# Redesigning a nanobody against a Ruminococcus DUF1877 protein

The target, a DUF1877 domain-containing protein from Ruminococcus: MGMYAGYYRISDAELEQLRQLEERALLEQAEELTEDETAEACDLDKMWDALHFVLTGDVLSDAADHDPLSEAVCGSVFLARQIHVGGIPSNRVKEIAQALHEVDFAARLAALQMSDFAAAEIYPNIWDRPEEEDDIRAELPEYFADLQAFYDNAAEQGNAVLVMIG

The starting nanobody, numbered sequentially along its chain: EVQLVESGGGVVQPGGSLRLSCAASGFKFRYFQMSWVRQAPGKGPEWVSSIRGNGGTTLYADSVKGRFTISRDNSKNTLYLQMNSLRPEDTALYYCARDRFFGRDGELDVSSQGTLVTVSS

A model of the two together, with the target as the first chain:
């Protein structure tokens, strides 16, 4: 059992509808919205925290700091807290897509050792397993490419984004 | 054990200044966003300021912008809050906190016990 991150294209109107709901109703509506976009969704599995750490060099936090690389992972607006639901309006999606293209992900990842992830307490706790390092280093750039392609498509289509981590 | 210990509180006249410190131990301080939170008598907690682990991004509540400066010294594992132009409404218990994404909004991962700042004539 673990925490998985999913990314879904929605409209600005759908995002605004979610923002009007209390948490229980919000979670029900969010799940309905995601059912229609499963084939077009981005799935980061359990690697969302590690991806964020590579992108920013810091631990992901709850405080909004307007960093587009952090928002790419967790959303710009936090809608629910028991299971994380975040939202990104379409105008910000375009800015995030641009910011992701400015990242030299391979260079950032190459500058990090597995012990850096462990020291930052990055989820999941796999960083002290040397036999897994090659797989991790192969997977993270693929997850980044998937996320980048997702944001490029959402920006091109004028979509907002729904983020669910849980 | 993760620990945060704050100091620097006291009594000051309006318009005065204080510098709060928060010493951290038991974790790799450099990687974690840190926050200052205050709680006035009879009120709920109020977020004051946050700073990214690398020190590059700082955030402030509107009520303190221009008067307070958050900073950190990662070589000393210490967080600071320089408070200038203090007003009576700044009177509160101030504490520092380590912030982490799954600590939830409004929930702090680890926090200190607090140091009292009193601004009065």
């Amino acid at each position: 059992m673990g925490m998985y991150a999913g990314y879904y294209r929605i409209s600005d109107a759908e995002l605004e509808q979610l923002r009007q709901l209390e948490e229980r109703a919000l979670l029900e509506q969010a799940e309905e919205l995601t059912e229609d976009e499963t084939a077009e969704a981005c799935d980061l599995d359990k690697m969302w925290d590690a991806l964020h750490f590579v992108l920013t060099g810091d631990v992901l936090s709850d405080a909004a700091d307007h960093d587009p690389l952090s928002e790419a992972v967790c959303g710009s607006v936090f809608l629910a807290r028991q299971i994380h639901v975040g939202g990104i309006p379409s105008n910000r999606v375009k800015e995030i897509a641009q910011a992701l293209h400015e990242v030299d992900f391979a260079a950032r990842l190459a500058a990090l050792q597995m012990s850096d992830f462990a020291a930052a307490e990055i989820y999941p706790n796999i960083w002290d397993r040397p036999e897994e390092e090659d797989d991790i280093r192969a997977e993270l750039p693929e997850y980044f490419a998937d996320l980048q392609a997702f944001y490029d498509n959402a920006a091109e289509q004028g979509n907002a984004v729904l983020v669910m981590i849980g | 054990e993760v620990q945060l210990v704050e100091s620097g509180g006291g009594v000051v006249q309006p318009g005065g200044s204080l510098r709060l410190s928060c010493a951290a131990s038991g974790f790799k301080f450099r990687y974690f966003q840190m926050s200052w939170v205050r709680q006035a008598p009879g009120k709920g907690p109020e977020w004051v300021s946050s700073i990214r682990g690398n020190g590059g991004t700082t955030l402030y509540a509107d009520s303190v912008k221009g008067r307070f400066t958050i900073s950190r010294d990662n070589s000393k594992n210490t967080l600071y809050l320089q408070m200038n132009s203090l007003r009576p409404e700044d009177t509160a218990l101030y504490y520092c906190a380590r912030d982490r994404f799954f600590g939830r909004d409004g929930e702090l991962d680890v926090s200190s016990q607090g140091t009292l700042v009193t601004v009065s004539s």

All structures and outcomes here are computed predictions, untested by experiment.

## Mutant 1

Predicted binding deteriorates sharply after F32L and D105A, so the starting design remains the reference. There, binder Phe32 rests against target Val59, Ala120 and Glu121, and binder Asp105 against target Arg81. The mutant cannot be placed reliably, and either smaller side chain could be responsible.

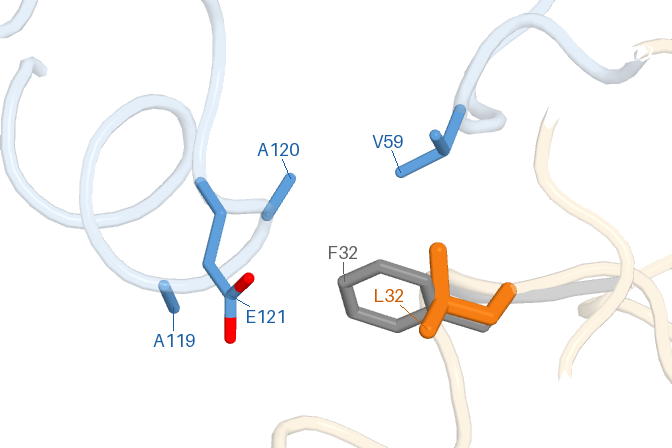
F32L beside target Val59, Ala120 and Glu121, with the old side chain gray, the new one orange and target residues blue. In every panel, a dashed line is a polar contact in that particular model; the text counts only contacts that most of the models share.

## Mutant 2

Against the reference, F102N with R104Q is predicted to bind more strongly, and both are kept. Binder Phe102 lay against target Met3, Trp48, His84 and Ile165, whereas asparagine only grazes Met3 and Asp62. Binder residue 104 trades target Arg81 for Met3. With hydrophobic packing lost, the contacts do not explain the gain.

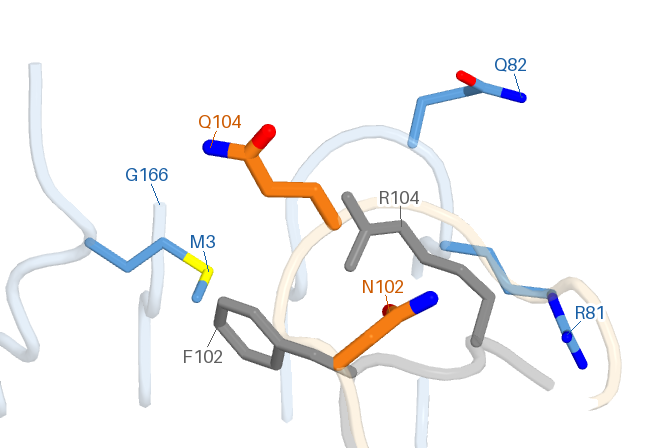
F102N and R104Q near target Met3, Arg81 and Gln82.

## Mutant 3

R52Y with N54S probably lowers affinity a great deal, by the prediction, and is dropped. Binder Arg52 forms salt bridges with target Asp58, Asp65 and Asp67 and a hydrogen bond to Ser70; tyrosine merely leans on Asp58 and His66. Binder residue 54 hardly reaches the target either way, so losing the positive charge at this acidic patch is the likelier cause.

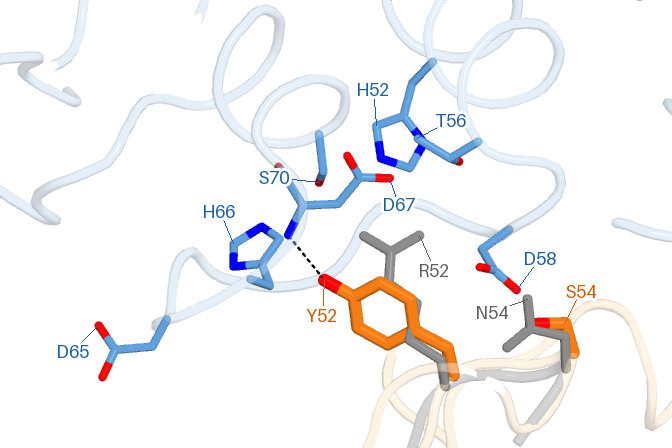
R52Y and N54S with target Asp58, Asp65, His66 and Asp67.

## Mutant 4

Take Y31L, F101S and G106L: together they badly hurt predicted binding, and the reference stands. Binder Tyr31 sits against target Phe53, Ala119 and Ala120, and binder Phe101 against a largely hydrophobic patch including target Trp48, Leu60 and Ile165. Removing both rings plausibly costs that packing, but there is no trustworthy mutant complex to inspect.

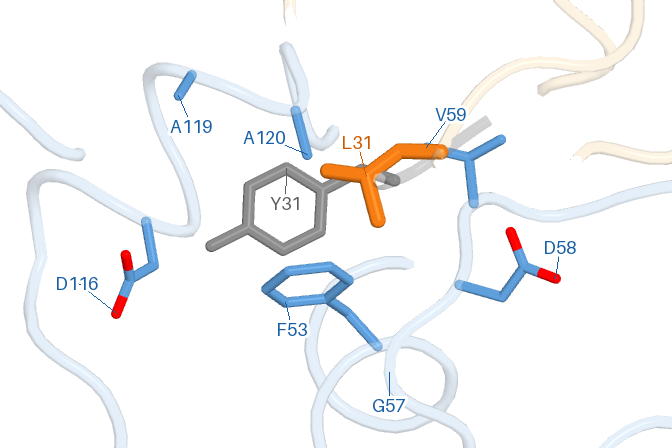
Y31L near target Phe53, Asp116, Ala119 and Ala120.

## Mutant 5

Carrying F32T and S50I, the modelled complex appears far less stable than the reference, and neither is retained. Binder Ser50 only brushed target Ala63, while binder Phe32 covered target Val59, Ala120 and Glu121. The new geometry is uncertain. As in mutant 1, losing the ring is a plausible cause, though again it is not tested alone.

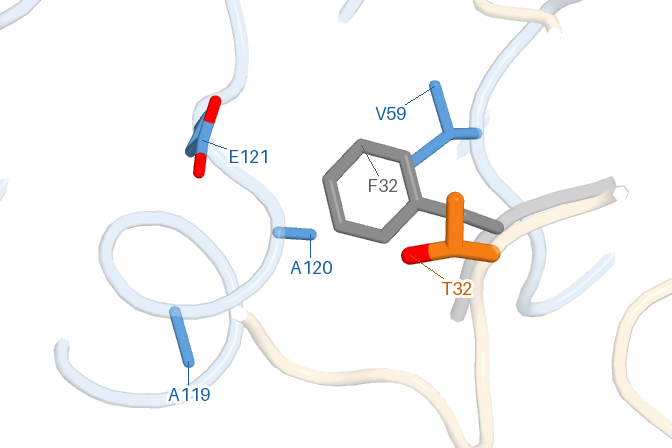
F32T beside target Val59, Ala120 and Glu121.

## Mutant 6

Introducing Y31L, R100Y and Q104R is expected to lower binding greatly, so the reference is unchanged. No dependable binding mode emerges. Besides losing the Tyr31 ring, the binder gives up Arg100, whose salt bridge to target Glu121 a neutral tyrosine cannot reproduce. Binder Gln104, which touched target Met3, reverts to its original arginine.

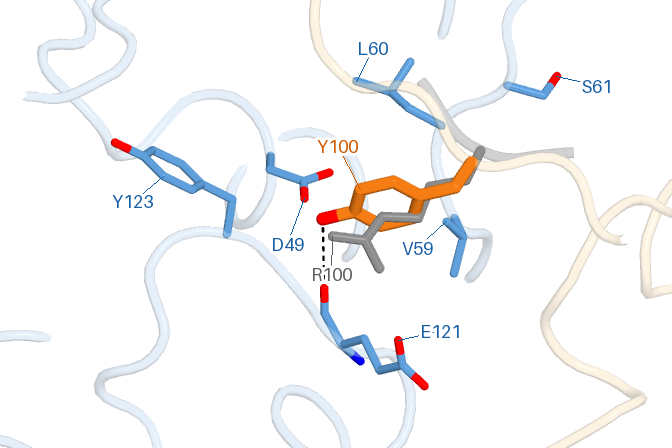
R100Y among target Asp49, Val59 and Glu121.

## Mutant 7

After Q33G, G106V and L108F, predicted binding improves, and this becomes the reference. Binder residue 33 loses its hydrogen bond to target Ser61, but the new valine settles against Ser61 and Asp62, where glycine made no lasting contact. Binder residue 108 stays out of steady contact. Binder Gln104 also gains hydrogen bonds to target Gln82 and His84, and binder Asp105 packing against target Arg81. A better-seated loop may explain the gain, though no single replacement can claim it.

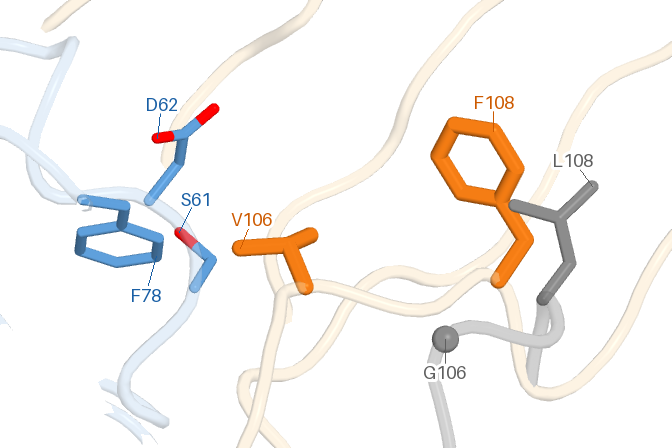
G106V and L108F with target Ser61, Asp62 and Phe78.

## Mutant 8

G53R with Q104E comes out far weaker than the reference in predicted binding and is discarded. Binder Gly53 skimmed target Asp58, and binder Gln104 hydrogen-bonded to the backbone of target Gln82. Arginine may crowd the first site, and glutamate lacks glutamine's amide donor, but without a reliable mutant structure both ideas are conjecture.

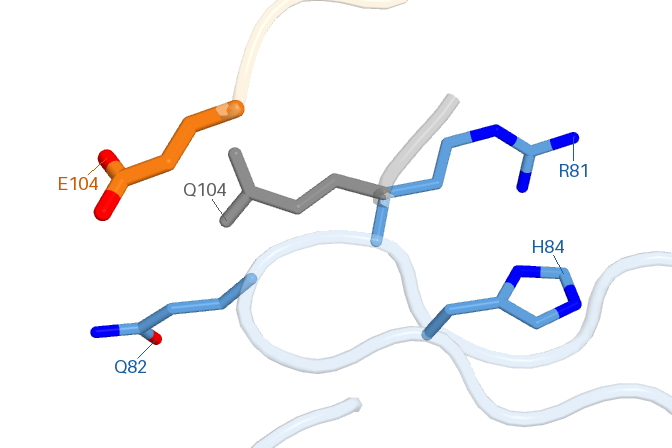
Q104E near target Arg81, Gln82 and His84.

## Mutant 9

The calculation suggests that Y31L with G103H lowers affinity steeply, so neither goes forward. Leucine keeps the backbone hydrogen bond to target Val59 and contact with Ala120, but loses tyrosine's packing against Phe53 and Ala119 and its hydrogen bond to Asp116. Binder His103 finds no steady partner, and binder Arg100 loses its salt bridge to target Asp49. Both the missing ring and a disturbed loop could contribute.

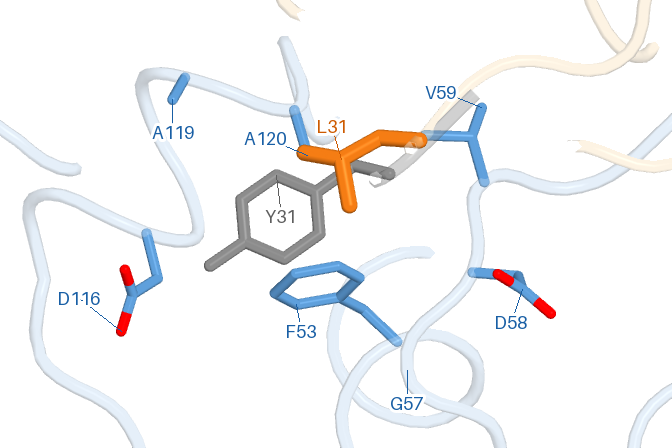
Y31L with target Phe53, Val59, Asp116 and Ala120.

## Mutant 10

Consider K28T and D105E: the pair helps predicted binding and joins the reference. Binder residue 28 still only grazes target Ala119, and glutamate preserves aspartate's salt bridge to target Arg81. Elsewhere, binder Ser50, Arg52 and Gly53 gain contacts with target Asp62, Ala64 and Asp58, respectively, while binder Gln104 and Val106 lose some. The benefit may be indirect, since contacts at the replaced positions do not explain it.

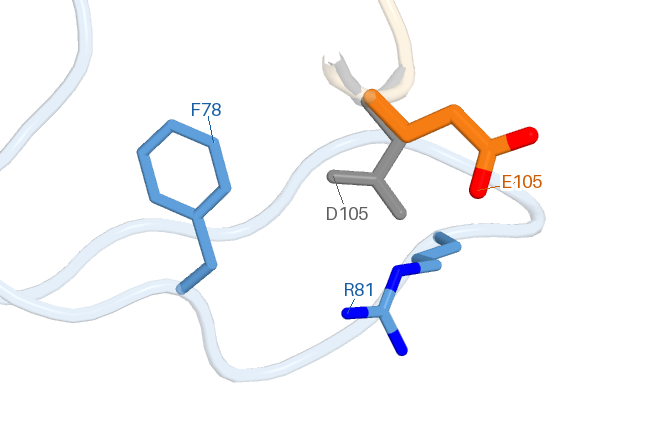
D105E beside target Phe78 and Arg81.

## Mutant 11

With Y31A and R100L, the computed complex looks much less stable, and the reference holds. The binder's placement is unresolved, but alanine has little to offer in place of tyrosine's ring and hydroxyl. Nor can leucine replace binder Arg100's salt bridge to target Asp49, or its hydrogen bonds to the target backbone at Ala120 and Glu121.

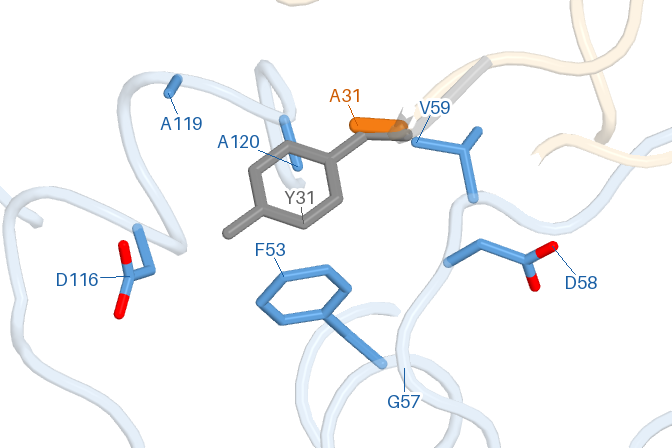
Y31A near target Phe53, Asp116 and Ala120.

## Mutant 12

Introducing R98F and F101Y is predicted to cut binding severely, and both are set aside. No convincing complex results. The first replacement removes a salt bridge to target Glu121; the second adds a hydroxyl to a ring lodged against target Trp48, Leu60, Phe78, His84 and Ile165. Losing the charge pair or burying a polar group could each be costly.

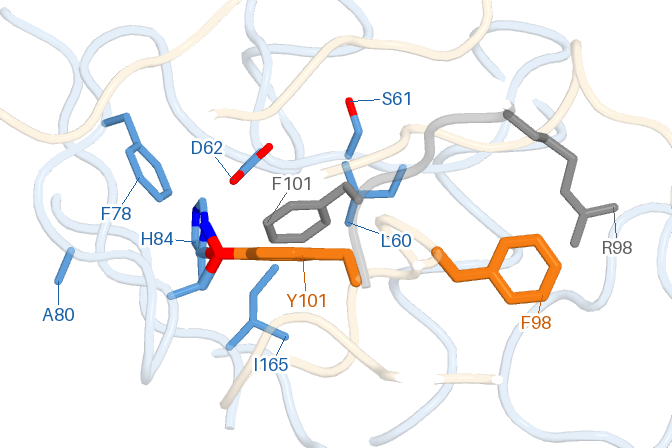
R98F and F101Y, shown with target Leu60, Phe78, His84 and Ile165.

## Mutant 13

Modelled binding deteriorates after D99T and F101M, leaving the reference in place. Threonine loses aspartate's hydrogen bond to the backbone of target Asp62. Methionine keeps the backbone bond to target Leu60 and touches Cys74 and His84, but gives up Trp48, Phe78 and Ile165. It may be a partial hydrophobic substitute, which would fit a milder setback than in the mutants carrying serine or tyrosine here.

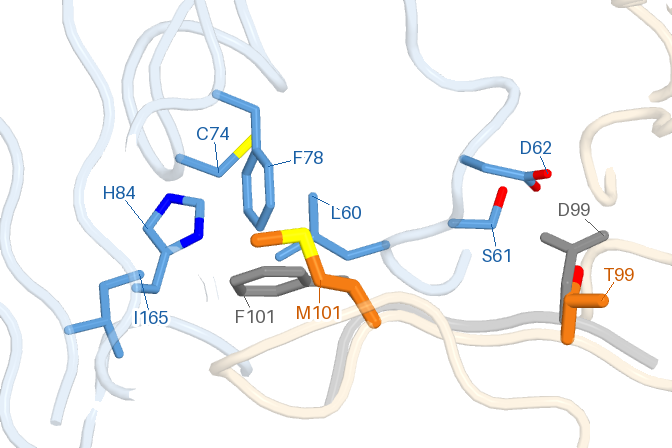
D99T and F101M with target Leu60, Asp62, Cys74 and His84.

## Mutant 14

Compared with the reference, Y31W with Q104D gives far weaker predicted binding and is not kept. Tryptophan retains tyrosine's packing and reaches target Gly57, yet loses the hydrogen bond to target Asp116. Binder Asp104 no longer bonds to the backbone of target Gln82, and binder Ser50 lets go of target Asp62. Extra aromatic surface apparently cannot offset these losses.

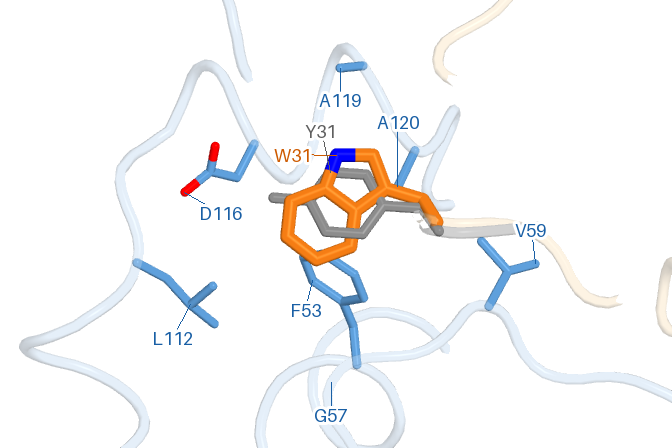
Y31W among target Phe53, Gly57, Asp116 and Ala119.

## Mutant 15

Carrying G53Y and D99R, the predicted complex appears far less stable, so the reference stays. Tyrosine hydrogen-bonds to the backbone of target Thr56, and arginine forms a salt bridge with target Asp62. However, the old residues' hydrogen bonds to target Asp58 and Asp62 disappear, as does binder Ser50's hold on Asp62. The larger side chains may disrupt a close fit despite their new contacts.

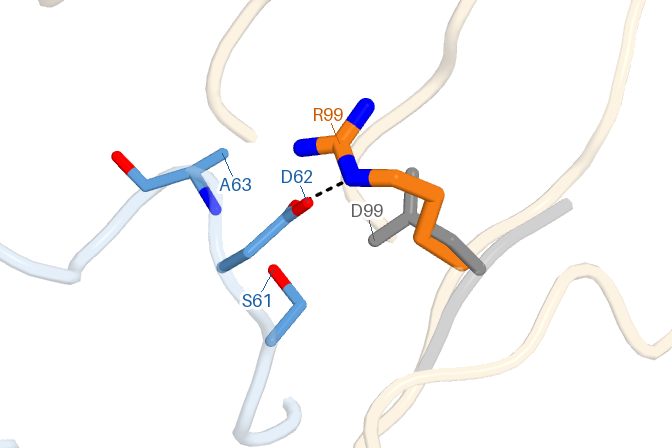
D99R beside target Ser61, Asp62 and Ala63.

## What the predictions favor

The best design is mutant 10, which carries K28T, Q33G, F102N, R104Q, D105E, G106V and L108F. It is predicted to bind far better than the start, with a confidently modelled interface.

Its sequence: EVQLVESGGGVVQPGGSLRLSCAASGFTFRYFGMSWVRQAPGKGPEWVSSIRGNGGTTLYADSVKGRFTISRDNSKNTLYLQMNSLRPEDTALYYCARDRFNGQEVEFDVSSQGTLVTVSS

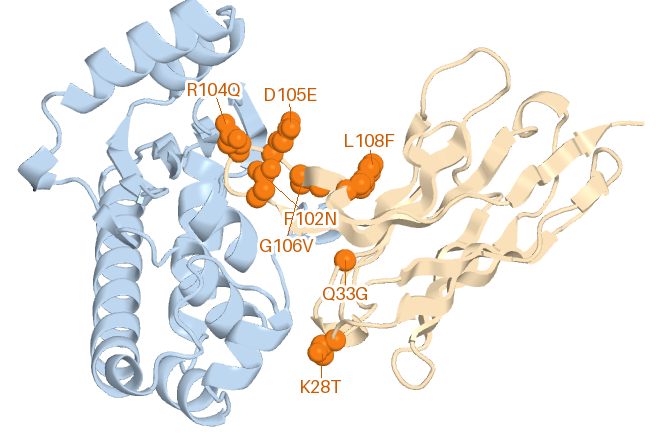
The final complex, with the target pale blue, the binder pale orange and side chains that differ from the start as orange spheres.

The predictions favor a binder with aromatic anchors: Tyr31 against target Phe53 and bonded to Asp116, Phe32 over target Val59 and Ala120, and Phe101 in the hydrophobic patch around target Trp48, Leu60 and Ile165. Binder residues 31 and 101 also pair backbone to backbone with target Val59 and Leu60.

Around these, the preference is for complementary charge. Binder Arg52 meets target Asp58 and Asp67, binder Arg98 target Glu121, binder Arg100 target Asp49, and binder Glu105 target Arg81. The binder's compact Ser50, Asp99 and Val106 gather around target Asp62, while its neutral Gln104 bonds to the target backbone.

The same predictions argue against resizing the anchors, removing those arginines, enlarging binder Gly53 or placing a charge at binder position 104. Not every packed ring is needed, as the loss of binder Phe102 shows. Because every mutant combines replacements, each preference for a single position remains an inference.